Target, a transposase IS3/IS911 family protein: MNKKVTKFSPEVRERAVRLVREQRSEHPSMWAAVESIAPMIGCTPQTLHEWVKRDQVDHGERDGVTSDERERLKALEREVKELRRANEILKVASAFFAQAELDRRFKS

Starting antibody Fv, with VH and VL each numbered sequentially: VH: QVQLVQSGAEVKKPGASVKVSCKASGYTFTVNDINWVRQAPGQGLEWMGWIIPHDGKTNYAQKVQGRVTMTADTSTSTAYMDLRSLRSDDTAVYYCARMNFPDDETITIGLDVWGQGTTVTVSS VL: DIVMTQTPLSLSVTPGQPASISCKSSQSLVRSNGKSYLYWYLQKPGQPPQLLIYEVSNRFSGVPDRFSGSGSGTDFTLKISRVEAEDVGIYYCMQLFQNPLTFGQGTKVEIK

Predicted starting complex, target first:
């Protein structure tokens, strides 16, 4: 029997977060609300809690790195890696050309 | 400094209404629920309800359901508790208190900052 | 509603001696994350309540280490290892497991 591997769609995540927000006042804490709702979604309470926290950050209701900022950080990290790689290549090339120029001067 | 500063004492007759204010400062007002707790003279603490400032949703204790309205004005960082149809057993000190949930964890600190209290006396 | 029952309701303690306050809830306060939602407050004369202990055993910022909390499920204890004059007041336990939030009756602690 093949088990279907599924990821929660952005639409499911958005609906789950909205349901938590709608029901929040019925519970004394965010965890209580999340614990009540997570079974209805089919995710763990921890997973739903993370979705709610990210949504609060993304809407400025909680401090933290937004989803957009996180994506920008990843892009910048990739760019830094490429620039460092390029810099290592240029260092090696520069050493090679400097040695070649020193050899030329001693022949003359 | 996180602070909750409440309006002054009130003396009311039975059947009247009272509106107590609770001005918050030193934190982002919309992040935390504001709870109202009262204490009759010589008695313990009784939770009245809370308000979630960012969307205005409330939960009221059944004993005061129908007589209380809690509101929040996010532009002034002020929560209000309006109690109507006052009775002599509503005589109490009314406190507002912040419910604290740290941003990055499932920890619940609870009611960590309390206002100074507002004495409401209901007498004929 | 979850009923919170404190014992004793009044304590008279010689300065420097230990004190212990029991709080029992009418149902379990444990959630699926393994945490119990039990809180301790002190109300000193003429002051609003102040938080002492959150989630059973964690001291709130600025609370002296002579205060400790323990317990699980439905049975909880606040201990003061050495009672001092500034510890006088009424101690309340509170549950944050479900609405409505409820407090114990209070335990008055005085110096004899």
């Amino acid at each position: 029997m093949n088990k279907k591997v599924t990821k929660f769609s952005p639409e499911v995540r958005e609906r789950a977060v909205r349901l938590v927000r709608e029901q929040r006042s019925e519970h004394p804490s965010m965890w209580a609300a999340v614990e009540s709702i997570a079974p209805m979604i089919g995710c763990t309470p921890q997973t739903l809690h993370e979705w709610v926290k990210r949504d609060q950050v993304d809407h400025g209701e909680r401090d933290g790195v937004t989803s957009d900022e996180r994506e920008r950080l990843k892009a910048l990290e990739r760019e830094v890696k490429e620039l460092r790689r390029a810099n290592e290549i240029l260092k090696v090339a520069s050493a090679f050309f400097a040695q070649a120029e020193l050899d030329r001067r001693f022949k003359s | 400094q996180v602070q909750l500063v409440q309006s002054g004492a009130e003396v009311k007759k039975p059947g009247a209404s009272v509106k107590v204010s609770c001005k918050a400062s030193g934190y982002t007002f919309t992040v935390n629920d504001i709870n109202w707790v009262r204490q009759a003279p010589g008695q313990g603490l009784e939770w009245m309800g809370w308000i979630i400032p960012h969307d205005g949703k409330t939960n009221y204790a059944q004993k005061v359901q129908g007589r209380v309205t809690m509101t929040a004005d996010t532009s002034t960082s002020t929560a209000y508790m309006d109690l109507r149809s006052l009775r002599s057993d509503d005589t109490a000190v009314y406190y507002c208190a912040r419910m604290n949930f740290p941003d990055d964890e499932t920890i619940t600190i609870g009611l960590d900052v309390w206002g100074q209290g507002t004495t409401v006396t209901v007498s004929s | 509603d979850i009923v919170m029952t404190q014992t004793p309701l009044s304590l008279s303690v010689t300065p420097g001696q230990p004190a212990s306050i029991s709080c029992k809830s009418s149902q379990s306060l444990v959630r699926s994350n393994g945490k119990s939602y039990l809180y301790w407050y002190l109300q000193k004369p003429g002051q609003p309540p102040q938080l002492l202990i959150y989630e059973v055993s964690n001291r709130f910022s600025g609370v002296p280490d002579r205060f400790s909390g323990s317990g699980s499920g439905t049975d909880f204890t606040l201990k003061i290892s050495r009672v001092e004059a500034e510890d006088v007041g009424i101690y309340y336990c509170m549950q944050l497991f479900q609405n409505p939030l409820t407090f114990g009756q209070g335990t008055k602690v005085e110096i004899k």

All structures and binding changes here are predicted, not measured.

## Step 1

Problem: VH Val31 grazes target Glu61, VH Lys57 hydrogen-bonds to target Glu22's backbone, and VL Asn33 rests against target Trp31. What is the binding consequence of VH Val31Tyr, VH Lys57Gln and VL Asn33Val?

Solution: Predicted binding is essentially unaltered, so the parent sequence stays. The tyrosine reaches target Arg62 and hydrogen-bonds to Asp63, but the other two positions and VH Trp50 lose contacts. Gains and losses may cancel.

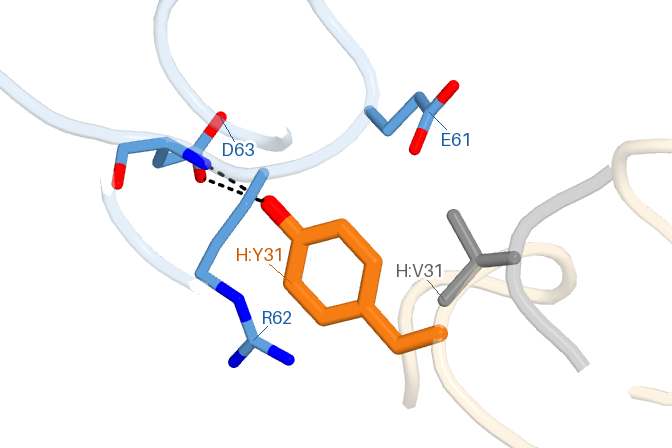
VH Val31Tyr near target Glu61, Arg62 and Asp63, with the old side chain gray, the new orange and the target blue. Here and below, any dashes link polar atoms that lie close in one sampled model; only those that persist from model to model count as bonds in the text.

## Step 2

Problem: VH Asp33 salt-bridges target Arg24, VH Trp50 contacts target Ser25, His27 and Pro28, and VH Asp103's backbone hydrogen-bonds to target Arg62. Do VH Asp33Glu, Trp50Gln and Asp103Ala improve on the parent sequence?

Solution: No, the prediction is a setback, and they are dropped. No reliable pose emerges, so contacts cannot explain why.

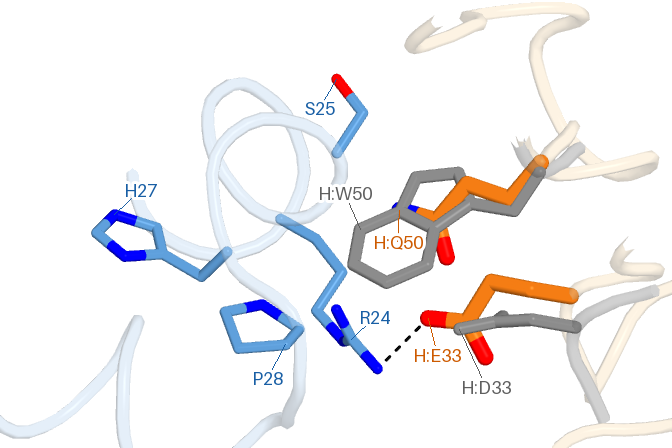
VH Trp50Gln and Asp33Glu near target Arg24, Ser25, His27 and Pro28.

## Step 3

Problem: VH Trp50, in CDR-H2, hydrogen-bonds to target Ser25's backbone while covering the adjoining loop. In what direction, if any, does VH Trp50His alone move binding?

Solution: Sharply upward in the prediction, giving a new parent sequence. Histidine keeps the bond but leaves target His27 and Pro28 to VL Asn99, while VH His54 gains a hydrogen bond to target Arg21. The smaller ring probably lets neighboring loops settle closer.

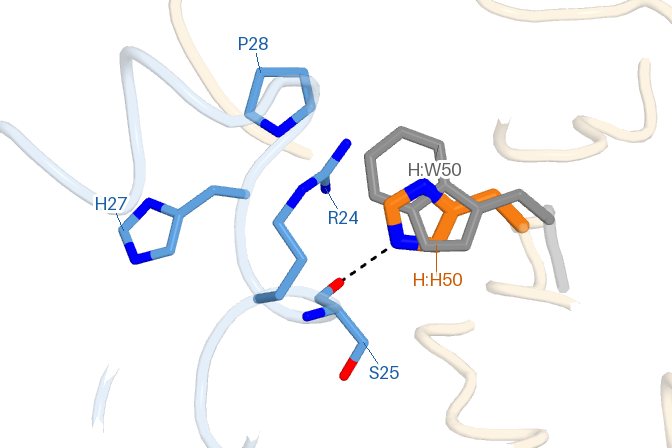
VH Trp50His near target Ser25, His27 and Pro28.

## Step 4

Problem: In CDR-L1, VL Arg31 salt-bridges target Glu35 and VL Asn33 touches target Trp31. What is the expected effect of VL Arg31Trp and Asn33Asp?

Solution: They are expected to diminish binding greatly and are discarded. The tryptophan retains packing and the aspartate hydrogen-bonds to target Trp31. However, target Glu35 now faces a negative charge instead of a positive partner, a likely source of repulsion.

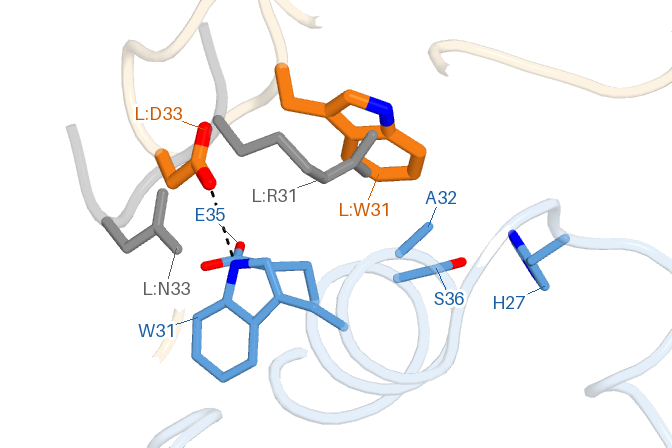
VL Arg31Trp and Asn33Asp near target Trp31, Ala32 and Glu35.

## Step 5

Problem: VH Asp103, in CDR-H3, salt-bridges target Arg62, and its backbone hydrogen-bonds to target Lys53. Is VH Asp103Asn harmful or helpful?

Solution: Neither, by the prediction, so aspartate stays. Neutral asparagine simply lies against target Arg62, suggesting that this salt bridge adds little net stability.

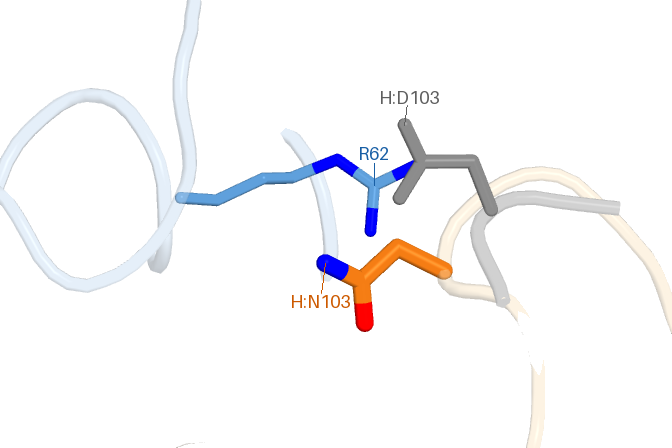
VH Asp103Asn beside target Arg62.

## Step 6

Problem: VH His54, in CDR-H2, hydrogen-bonds to target Arg21 and Glu61, while VL Asn33 touches target Trp31. What do VH His54Ser and VL Asn33Tyr mean for binding?

Solution: Predicted binding is enhanced, and both are kept. Serine sits against target Glu61, tyrosine spans target Glu35 and Pro45, and VH Thr30 and Val31 engage target Glu61 and Arg62. This broader packing may outweigh the lost hydrogen bonds, though neither mutation is tested alone.

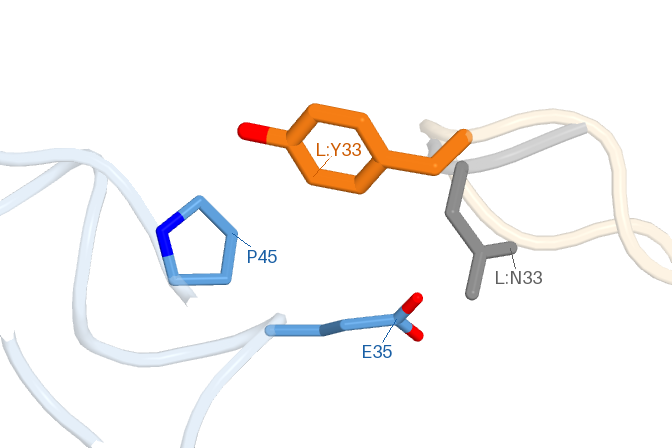
VL Asn33Tyr near target Glu35 and Pro45, with the old binder laid onto the new pose.

## Step 7

Problem: VH Ser54 contacts target Glu61. In CDR-H3, VH Met99 skims target Pro28 and Ser29, and VH Thr108 skims target Ser29 and Trp31. Which way, if any, do VH Ser54Arg, Met99Arg and Thr108Ser move binding?

Solution: Modelled binding falls steeply, so the parent sequence stands. The arginines hydrogen-bond to the backbones of target Glu61 and Pro28, but the serine has no stable contact and VH Thr30 and Val31 disengage. Two bulky cations may be hard to accommodate near the target's arginines.

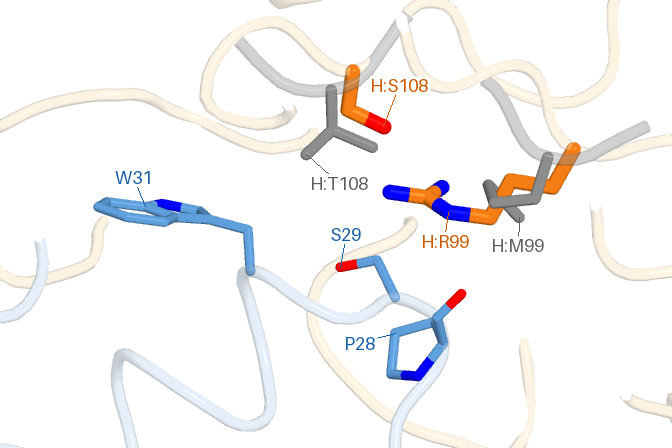
VH Met99Arg and Thr108Ser near target Pro28, Ser29 and Trp31.

## Step 8

Problem: VL Phe97, in CDR-L3, only brushes target Pro28. What effect is expected from VL Phe97Tyr?

Solution: Essentially none is expected, and phenylalanine stays. Tyrosine is equally peripheral, its hydroxyl apparently finding no target partner.

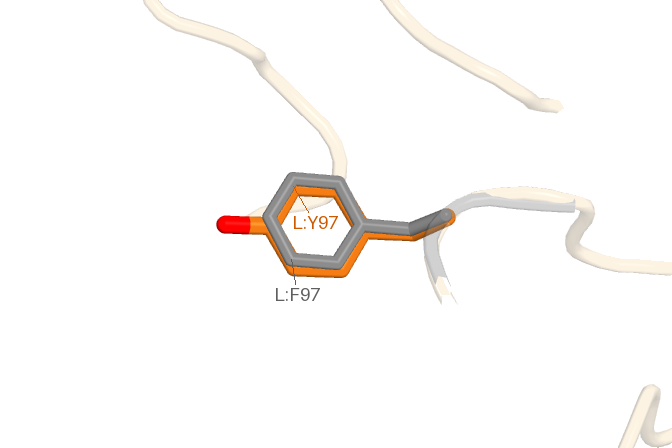
VL Phe97Tyr, with no target residue close enough to draw.

## Step 9

Problem: VH Asn59 lightly touches target Ser25 and Glu26, as VH Met99 does target Pro28 and Ser29. Do VH Asn59Tyr and Met99Leu help or harm?

Solution: Neither, as computed, so they are set aside. Tyrosine meets target Glu26 and leucine meets target Ser29, which VH Phe101 releases. Packing seems to be redistributed without net benefit.

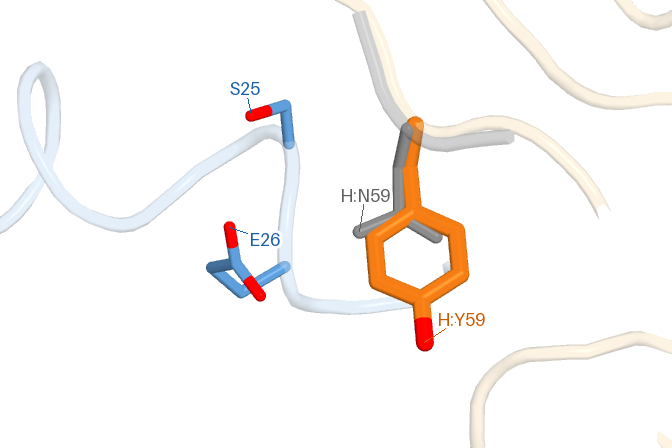
VH Asn59Tyr near target Ser25 and Glu26.

## Step 10

Problem: VH Asp33 pairs with target Arg24, VH Ser54 touches target Glu61, and VH Phe101 covers target Ser29 and Met30. What follows from VH Asp33Gln, Ser54Arg and Phe101Tyr?

Solution: Predicted binding is greatly reduced, and none is kept. Glutamine trades the salt bridge for hydrogen bonds, and tyrosine retains only target Met30. Arginine pairs with target Glu61 but approaches target Arg21. The lost charge pair and new repulsion may both contribute.

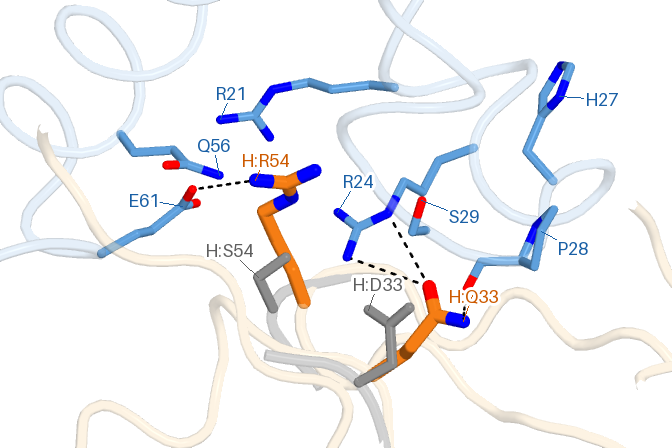
VH Ser54Arg and Asp33Gln near target Arg21, Arg24, Pro28 and Glu61.

## Step 11

Problem: VL Tyr33 lies against target Glu35 and Pro45. VH Thr108 grazes target Ser29 and Trp31, and VL Phe97 grazes target Pro28. Are VH Thr108Ser, VL Tyr33Leu and VL Phe97Tyr an improvement?

Solution: No, predicted binding declines, and the parent sequence stays. Leucine scarcely reaches the surface the ring covered, while the other positions remain marginal. Lost aromatic packing is the likeliest cause, especially as VL Phe97Tyr alone changes little.

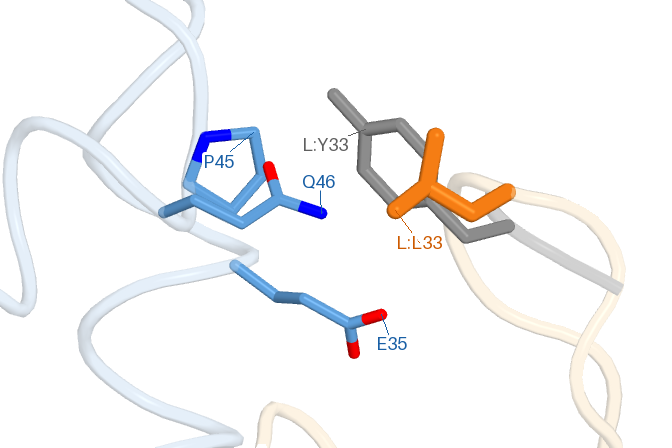
VL Tyr33Leu near target Glu35, Pro45 and Gln46.

## Step 12

Problem: In CDR-H3, VH Met99 skims target Pro28 and Ser29, VH Phe101 covers target Ser29 and Met30, and VH Thr106 touches target Trp31. Where do VH Met99Leu, Phe101Glu and Thr106Phe move binding?

Solution: Upward, as modelled, and all join the parent sequence. Leucine contacts target Ser29, glutamate hydrogen-bonds to the backbones of target Met30 and Trp31, and phenylalanine spreads over target Trp31, Glu35 and Gln46. The carboxylate plausibly caps the start of a helix, where backbone amides lack partners, but individual contributions are unresolved.

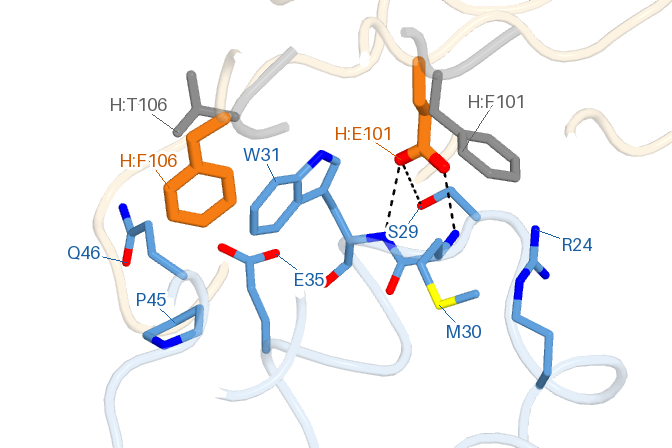
VH Phe101Glu and Thr106Phe near target Met30, Trp31, Glu35 and Gln46.

## Step 13

Problem: VH His50 hydrogen-bonds to target Ser25, VL Arg31 salt-bridges target Glu35, and VL Leu101 brushes target Pro28. What is expected of VH His50Asn, VL Arg31Asn and VL Leu101Asp?

Solution: Much weaker binding is expected, so they are dropped. VH Asn50 loses steady contact, VL Asn31 offers target Glu35 only a hydrogen bond, and VL Asp101 puts a charge near the nonpolar proline. Each could be costly.

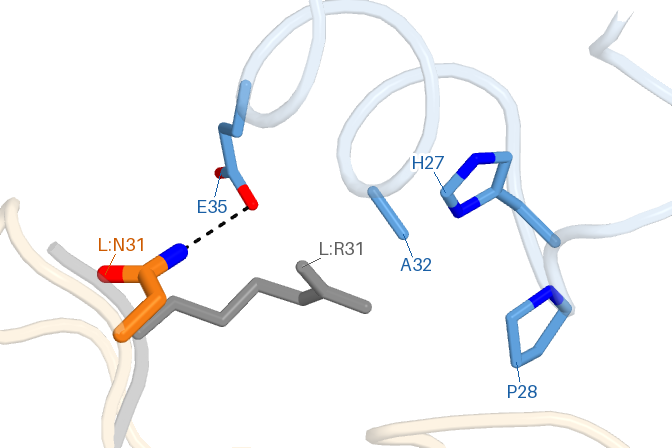
VL Arg31Asn near target Ala32 and Glu35.

## Step 14

Problem: In CDR-L3, VL Asn99 hydrogen-bonds to the backbones of target Ser25 and Glu26, and VL Leu101 grazes target Pro28. Are VL Asn99Lys and Leu101Met harmful or helpful?

Solution: Harmful, the prediction suggests, and neither is kept. Both new side chains contact target Pro28, but the bond to target Glu26 disappears. Extra packing may not replace the short amide's precise fit.

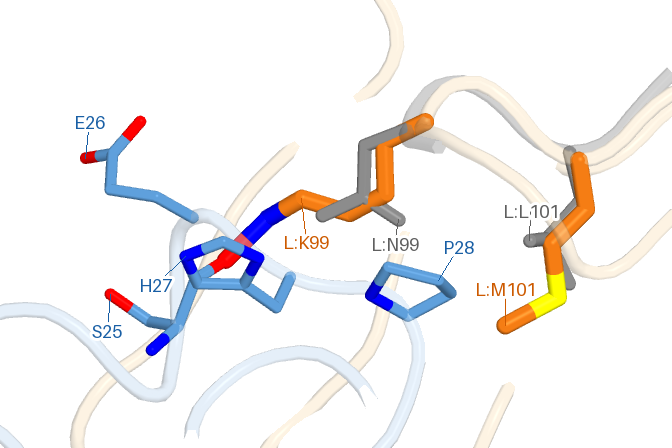
VL Asn99Lys and Leu101Met near target Ser25 through Pro28.

## Step 15

Problem: VH Glu101 hydrogen-bonds to target Met30 and Trp31, VH Phe106 covers target Trp31, Glu35 and Gln46, and VL Tyr33 touches target Pro45. How do VH Glu101Phe, VH Phe106Thr and VL Tyr33Asn affect binding?

Solution: Predicted binding is reduced, so the parent sequence stands. Phenylalanine contacts target Met30 without those bonds, threonine retains only target Trp31, and asparagine hardly engages. Together, these reversions suggest that helix capping and aromatic coverage matter.

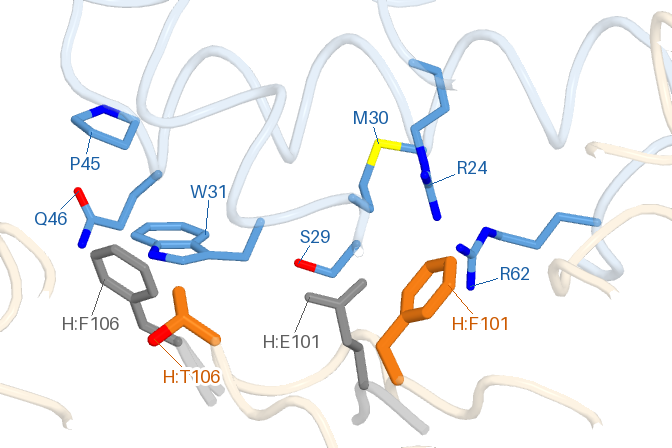
VH Glu101Phe and Phe106Thr near target Met30, Trp31 and Gln46.

## What the target wants

The best design carries VH Trp50His, His54Ser, Met99Leu, Phe101Glu and Thr106Phe, plus VL Asn33Tyr: VH: QVQLVQSGAEVKKPGASVKVSCKASGYTFTVNDINWVRQAPGQGLEWMGHIIPSDGKTNYAQKVQGRVTMTADTSTSTAYMDLRSLRSDDTAVYYCARLNEPDDEFITIGLDVWGQGTTVTVSS VL: DIVMTQTPLSLSVTPGQPASISCKSSQSLVRSYGKSYLYWYLQKPGQPPQLLIYEVSNRFSGVPDRFSGSGSGTDFTLKISRVEAEDVGIYYCMQLFQNPLTFGQGTKVEIK

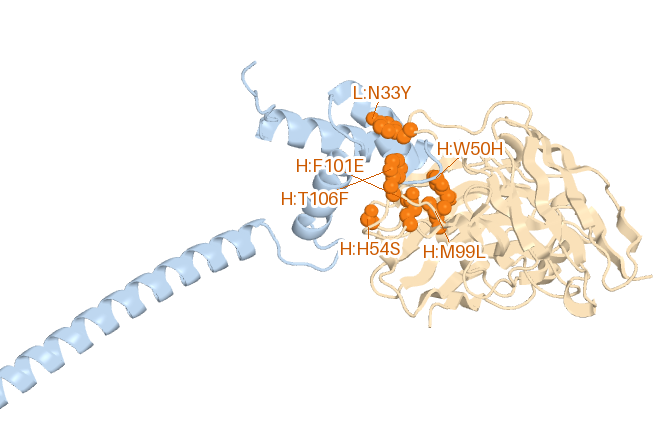
The final complex, with the target pale blue, the binder pale orange and mutated side chains as orange spheres.

This design is predicted to bind far better than the start, with moderate confidence in its interface. The clearest preference is histidine over tryptophan at VH 50, beside target Ser25.

From combined mutations, the predictions also favor complementary charges: VH Asp33 for target Arg24 and VL Arg31 for target Glu35. They favor polar side chains that hydrogen-bond to the target backbone at VL Asn99 and VH Glu101, aromatic rings at VH Phe106 and VL Tyr33, and a small residue at VH 54.

They disfavor combinations that remove those salt bridges, put arginine at VH 54 or 99, or bring an acid beside target Glu35.